# Substitutions in a minibinder designed against RimP

RimP is a bacterial ribosome maturation factor that assists assembly of the small ribosomal subunit; the sequence used here comes from Bacteroidota and may cover only one domain. The binding site comprises an exposed β-strand edge, the neighboring helix and loops, and the C-terminal tail. All structures and binding changes described here come from a computational model, and none has been measured.

Target sequence: MYSCLVIDKNQIIELADQFLEGTKLFITEVRIKPVNRIVVMIDGDEGVRIDDCVALSRFIESKFDREADDFELTVTSAGIGEPLKFNRQYIKNIGRTIQVELTDDQVIEGQLITADEETITIERMVKEKINHKNIKKTDVKTIRYNEIRKAVVMVSFK

Starting binder (63 residues): MRLRIEIERLPPSSDDTYLFLLRIRYELDDGSIIEIYILVLIDPNGDIEVYPHAYFTARRRRR

This is the structural model for those sequences.
Amino acid sequence: MYSCLVIDKNQIIELADQFLEGTKLFITEVRIKPVNRIVVMIDGDEGVRIDDCVALSRFIESKFDREADDFELTVTSAGIGEPLKFNRQYIKNIGRTIQVELTDDQVIEGQLITADEETITIERMVKEKINHKNIKKTDVKTIRYNEIRKAVVMVSFK
Amino acid sequence: MRLRIEIERLPPSSDDTYLFLLRIRYELDDGSIIEIYILVLIDPNGDIEVYPHAYFTARRRRR
């Protein structure tokens, strides 16, 4: 019986960071699932190509003993629906519709207009009934990053 | 079958739009798998938004 491969999450993070150093790509998440299934999720300031995923996978694979037990390595891009974690991810999604869950459980959905180092601004159109007329009105919210529990990009026209 | 392409229509979030999921799966000679999921949002005026998502999976098997 061969020994099981012991995979350390921090080793995977270090290898990926080494490979991505000096690029516009970065790790958003690393998971180790049962039976040696490694998932490395990356994002990029200019997007992620399939070739980027292949190259990172081949680099990480090259660091493991070829005689070790079975493992599975998946390198994936951060897709729609994945939480935004870094300022650079908010910046690249300016103009998109996002849904923001605040730390007080409020949920706000609208177009991301700005993202600076401390805040984002979201714009949405609301309808108000005034004197039996439906009036459309712009609502602008400025939100500090420390008030955000989770933000995701929504499927929408830009 | 080394290449597989599937298209599925999903429920749209709004009227007058179409939402499709395109799933592309390609198996390389060494057994590694490329998977690409593309969400495509289309309106009747021809405006299109595309949301690609890529997976690359390599397996190391000992048997």

The binder's fourth strand pairs with the target strand spanning E72 to S77, while its third and fourth strands both meet the target tail around F157. Each mutant is built on and compared with the baseline, the best design up to that point.

## 1. E49→G + R60→K

E49→G + R60→K greatly reduces predicted binding. Binder E49, in the fourth strand, forms a salt bridge with target R96 and lies against target F157; glycine does neither and may also loosen the strand. In the binder's C-terminal loop, K60 loses arginine's backbone pairing with target F71. Either loss could contribute.

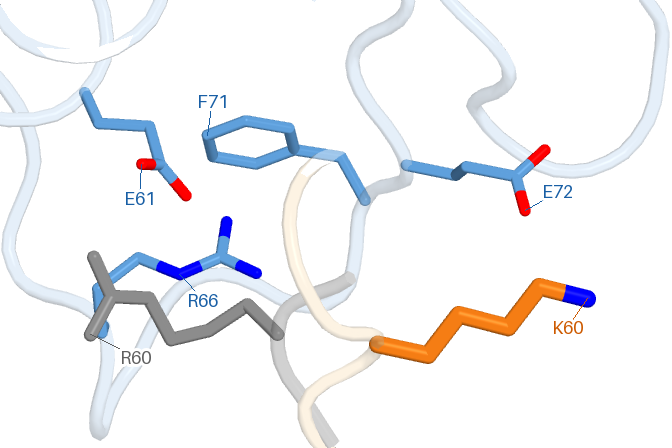
R60→K near target E61, R66, F71 and E72, with the old side chain gray, the new one orange and target residues blue. Each close-up shows one of several predicted models, with close polar atoms joined by dashes; the description keeps to bonds found in a majority of the models.

## 2. D43→M + A54→T + R60→K

D43→M + A54→T + R60→K is predicted to destabilize the complex severely. Binder T54 retains alanine's contacts, and K60 trades target F71 for a salt bridge with target D70. In the third strand, M43 shifts from target F157 to K158, while binder E49 loses target R96. Disturbance around the target tail is one possible cause.

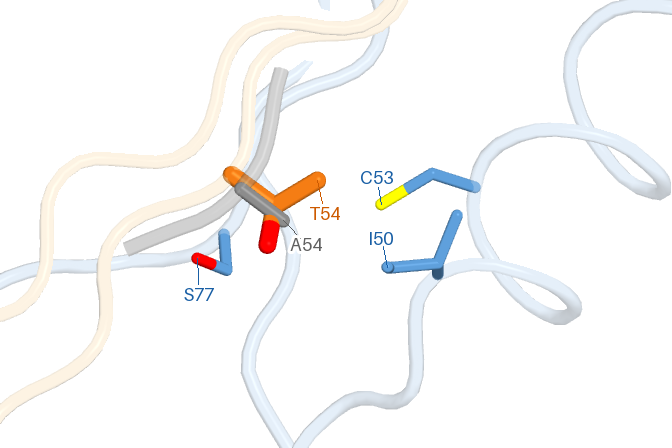
A54→T beside target I50, C53 and S77.

## 3. D47→M + H53→Y + R60→I

The predicted effect of D47→M + H53→Y + R60→I is negative. Binder H53 hydrogen-bonds to target T76 and the S77 backbone, whereas the larger tyrosine only rests on target G79, suggesting a poorer fit. Binder M47 scarcely reaches target F157, and I60 leaves target F71 for E61.

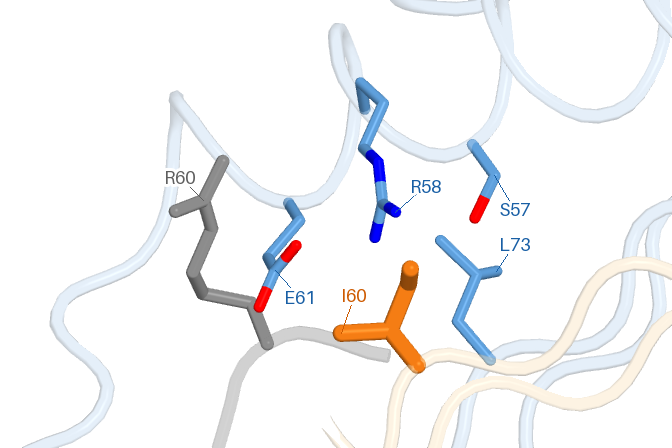
R60→I near target S57, R58, E61 and L73, with the old binder overlaid on the new pose.

## 4. D47→M + I48→L + F56→W

D47→M + I48→L + F56→W is predicted to be very harmful, and the model finds no reliable binding arrangement. In the baseline, binder F56 nestles against target helix residues C53, V54, S57 and R58. Tryptophan may be too bulky there, although the two substitutions near target F157 cannot be excluded.

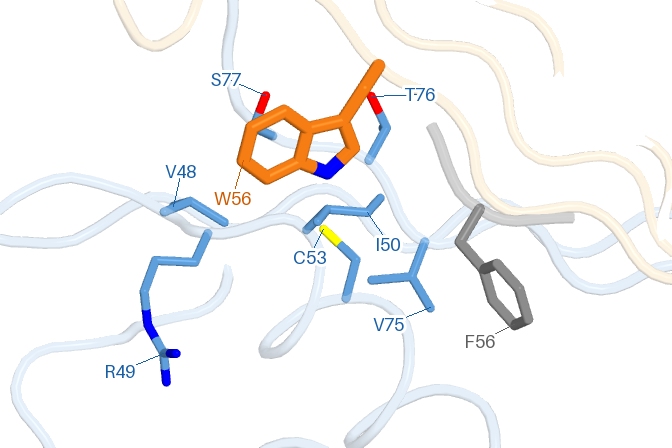
F56→W near target I50, C53 and V75, with the mutant overlaid on the earlier design's pose.

## 5. L39→A + R60→S

L39→A + R60→S is expected to reduce affinity. Binder S60 preserves backbone pairing with target F71 and removes a positive charge near target R66. In the third strand, A39 gives up leucine's marginal contact with target I80 and V155. These modest contact changes do not clearly explain the result.

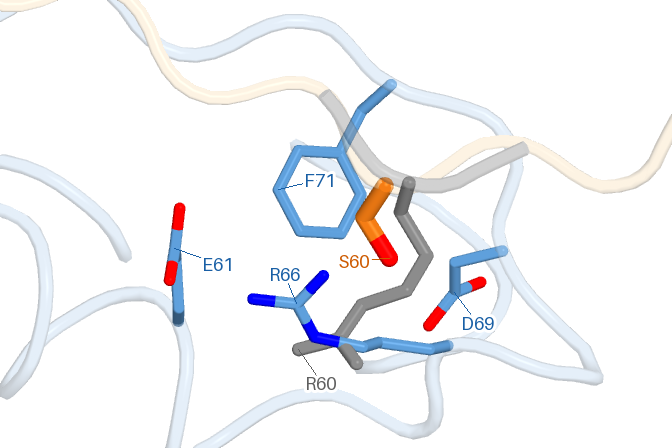
R60→S near target E61, R66, D69 and F71.

## 6. L19→R + H53→F + R59→K

With L19→R + H53→F + R59→K, predicted binding falls sharply. Binder F53 cannot form histidine's hydrogen bonds and, like tyrosine, contacts only target G79, again suggesting a preference for the smaller polar ring. However, binder R19 also loses a faint contact with target V155, K59 leaves target E72, and E49 no longer pairs with target R96.

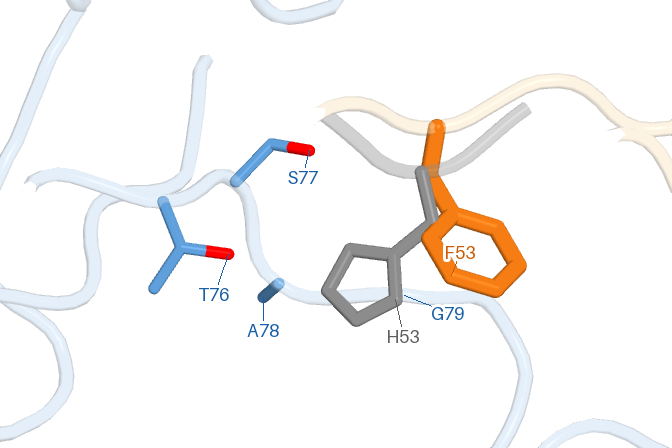
H53→F beside target T76, S77, A78 and G79.

## 7. D47→Y + Y51→M

D47→Y + Y51→M is predicted to be harmful. Binder Y47 still meets target F157. M51 stays against target I80 and V155 but lacks tyrosine's ring and its hydrogen bond to the target S156 backbone. A flexible chain may fill this hydrophobic patch less well than a ring, though its effect is not isolated.

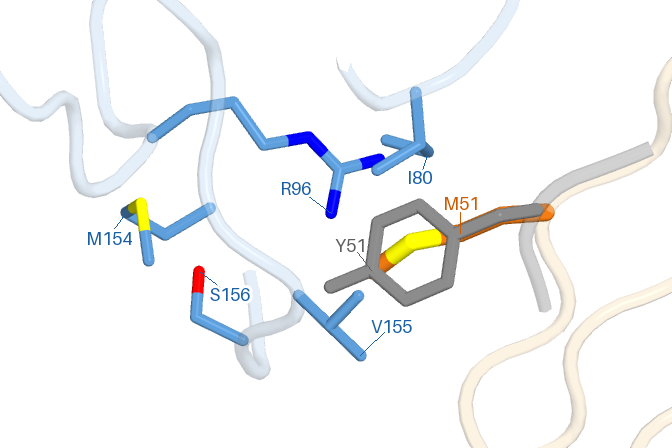
Y51→M among target I80, R96, M154, V155 and S156.

## 8. E49→R + R59→W + R60→K

Predicted binding is reduced by E49→R + R59→W + R60→K. Binder R49 hydrogen-bonds to the target S156 backbone but forfeits the salt bridge with target R96, plausibly an unfavorable charge reversal. Binder W59 touches target E72 without pairing charges, and K60 spreads across the target loop from R66 to F71, evidently without compensating.

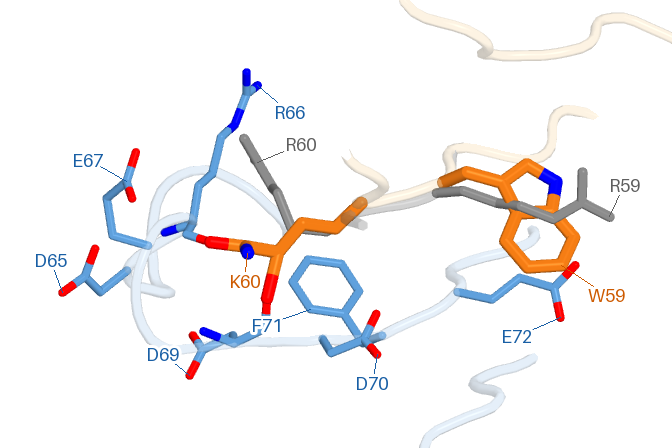
R59→W and R60→K beside the target segment from D65 to E72.

## 9. D30→V + L41→M + I42→E

D30→V + L41→M + I42→E has a strongly negative predicted effect, leaving the binder's placement uncertain. Valine cannot maintain the salt bridge from binder loop residue D30 to target R58. M41 alters a side chain lying along target V155, S156 and F157, and E42 puts a charge at a hydrophobic strand position. Any of these could be responsible.

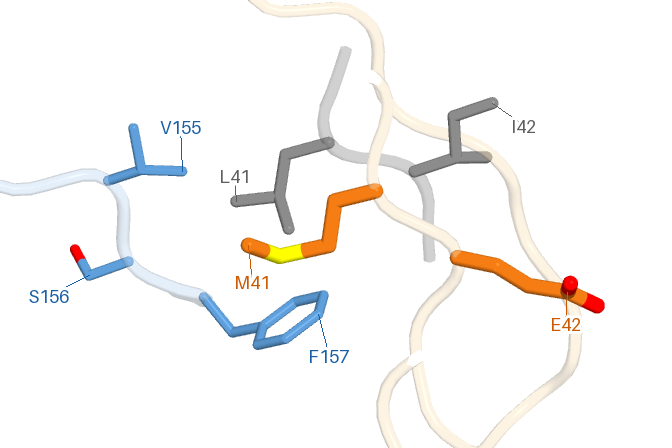
L41→M and I42→E near target V155, S156 and F157.

## 10. Y55→S + R59→N

Y55→S + R59→N improves predicted binding, and this mutant becomes the baseline. In the fourth strand, binder S55 keeps contact with target T76 but releases T74. N59 exchanges the salt bridge with target E72 for a hydrogen bond from its own backbone to target R66. Binder Y51 now also reaches target R96. Smaller side chains may let the strand settle better, but the contacts offer no clear explanation.

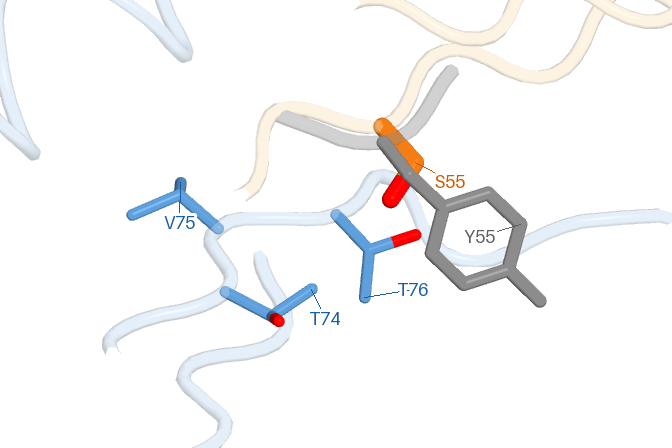
Y55→S opposite target T74, V75 and T76.

## 11. L39→S + L41→K

L39→S + L41→K is expected to reduce affinity substantially. Binder K41 retains leucine's neighbors and adds a hydrogen bond to the target V155 backbone, while S39 only grazes target I80. Placing charged and polar groups against this largely hydrophobic surface probably costs more than the new bond returns.

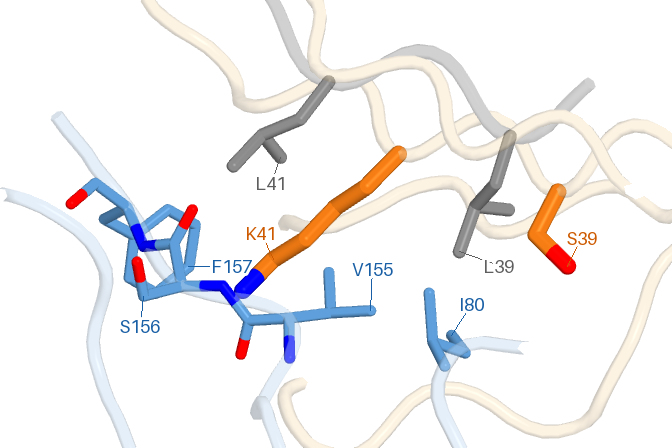
L39→S and L41→K near target I80, V155, S156 and F157.

## 12. Y51→F + A54→V + A58→I

Y51→F + A54→V + A58→I is predicted to stabilize the complex, and all three substitutions enter the baseline. Binder F51 stays against target I80, R96 and V155, dispensing with the hydrogen bond to target S156. Binder V54 reaches target V48 as well as I50, and I58 adds contact with target S57, R58 and E61; both preserve their backbone pairing. Binder R60 also gains a salt bridge with target E61. Fuller hydrophobic packing is a reasonable explanation, though no single substitution can be credited.

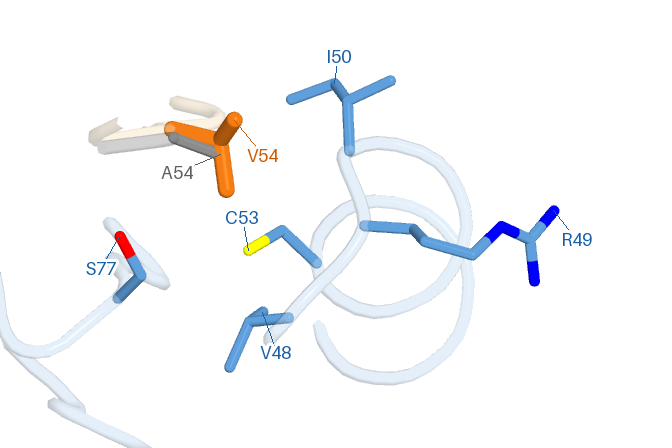
A54→V near target V48, R49, I50, C53 and S77.

## 13. E35→I + R60→P

Predicted binding is essentially unchanged by E35→I + R60→P, so the baseline stands. Binder position 35 makes no persistent target contact either way. P60 loses the salt bridge with target E61 and backbone pairing with target F71, but new hydrogen bonds from binder N59 and R61 may compensate.

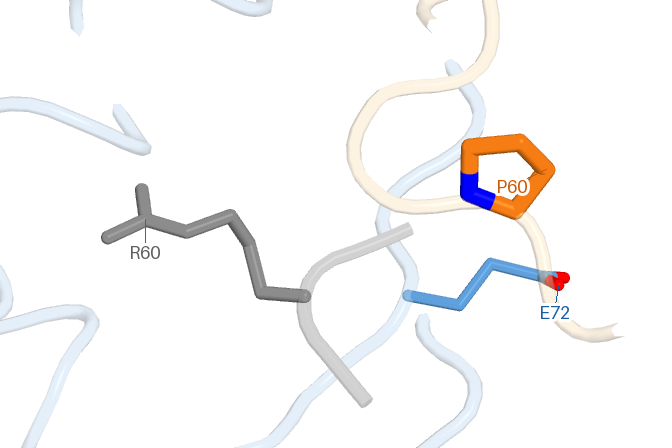
R60→P near target E72, with the old binder overlaid on the new pose.

## 14. S32→Q + D43→R + R60→Y

S32→Q + D43→R + R60→Y is predicted to destabilize the complex. Binder Q32 hydrogen-bonds to target R58, but binder D30 loses its salt bridge to that residue. Binder R43 moves from target F157 to the S156 backbone, and E49 also leaves F157. Binder Y60 replaces the salt bridge with target E61 with a hydrogen bond. The rearrangements around target R58 and F157 may outweigh the new bonds.

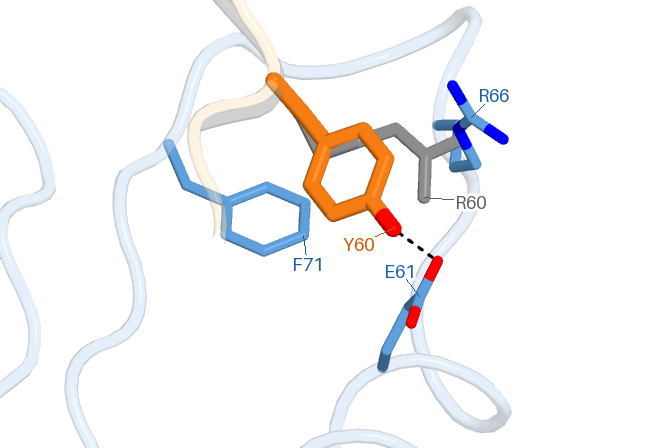
R60→Y beside target E61, R66 and F71.

## 15. E49→D + R60→K + R63→M

E49→D + R60→K + R63→M is predicted to be harmless but brings no gain, and it is not carried forward. Binder D49 and K60 preserve the salt bridges with target R96 and E61, respectively, while position 63 stays clear of the target. Conserved charge pairing probably explains the tolerance.

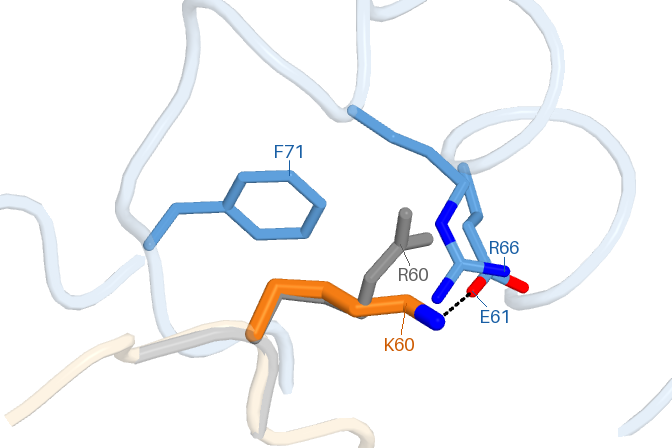
R60→K beside target E61, R66 and F71.

## 16. V54→F + R61→E

V54→F + R61→E leaves expected affinity about the same, and the baseline is retained. Binder F54 adds contact with target R49, suggesting room for a larger residue. Binder E61 loses arginine's hydrogen bond to the target V35 backbone, and the bonds from binder H53 to target T76 and binder R60 to target E61 disappear. Gains and losses may cancel.

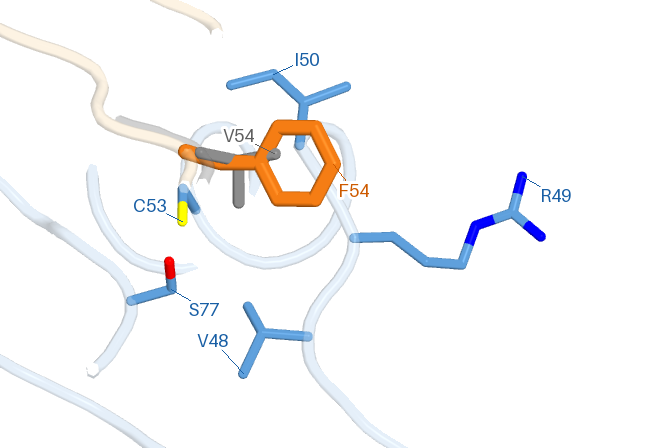
V54→F near target V48, R49, I50, C53 and S77.

## Final design and target preferences

The best design is mutant 12, carrying Y51→F + A54→V + Y55→S + A58→I + R59→N. Its predicted binding is much stronger than that of the starting binder, and its interface is modelled with confidence.

Final sequence: MRLRIEIERLPPSSDDTYLFLLRIRYELDDGSIIEIYILVLIDPNGDIEVFPHVSFTINRRRR

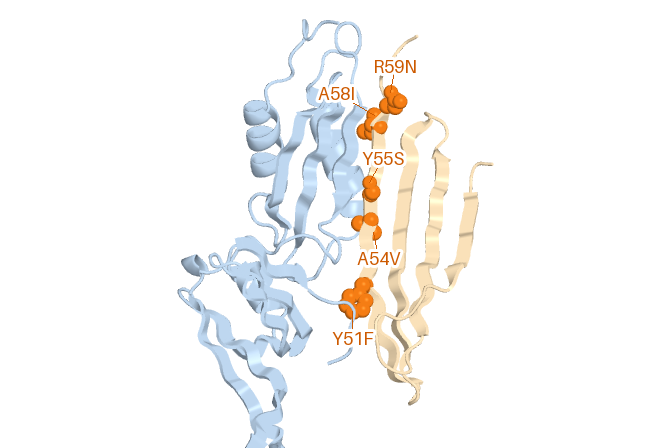
The final complex, with the target pale blue, the binder pale orange and side chains differing from the start shown as orange spheres.

Because every mutant combines substitutions, preferences at single positions are inferred. The predictions favor a binder strand that pairs through positions 54, 56 and 58 with target S77, V75 and L73, presenting hydrophobic side chains to the adjacent helix: valine or phenylalanine at 54, phenylalanine at 56 and isoleucine at 58. Histidine suits binder position 53, while small polar residues serve at 55 and 59.

Near the target tail, the predictions favor leucines at binder positions 39 and 41, an aromatic ring at 51, and an acid at 49 facing target R96. Binder D30, paired with target R58, and D43, against target F157, are best retained. The binder's C-terminal loop appears more tolerant. Changes to avoid, on this evidence, are polar or charged replacements at 39 and 41, larger rings at 53 and 56, and loss of the negative charge at 49.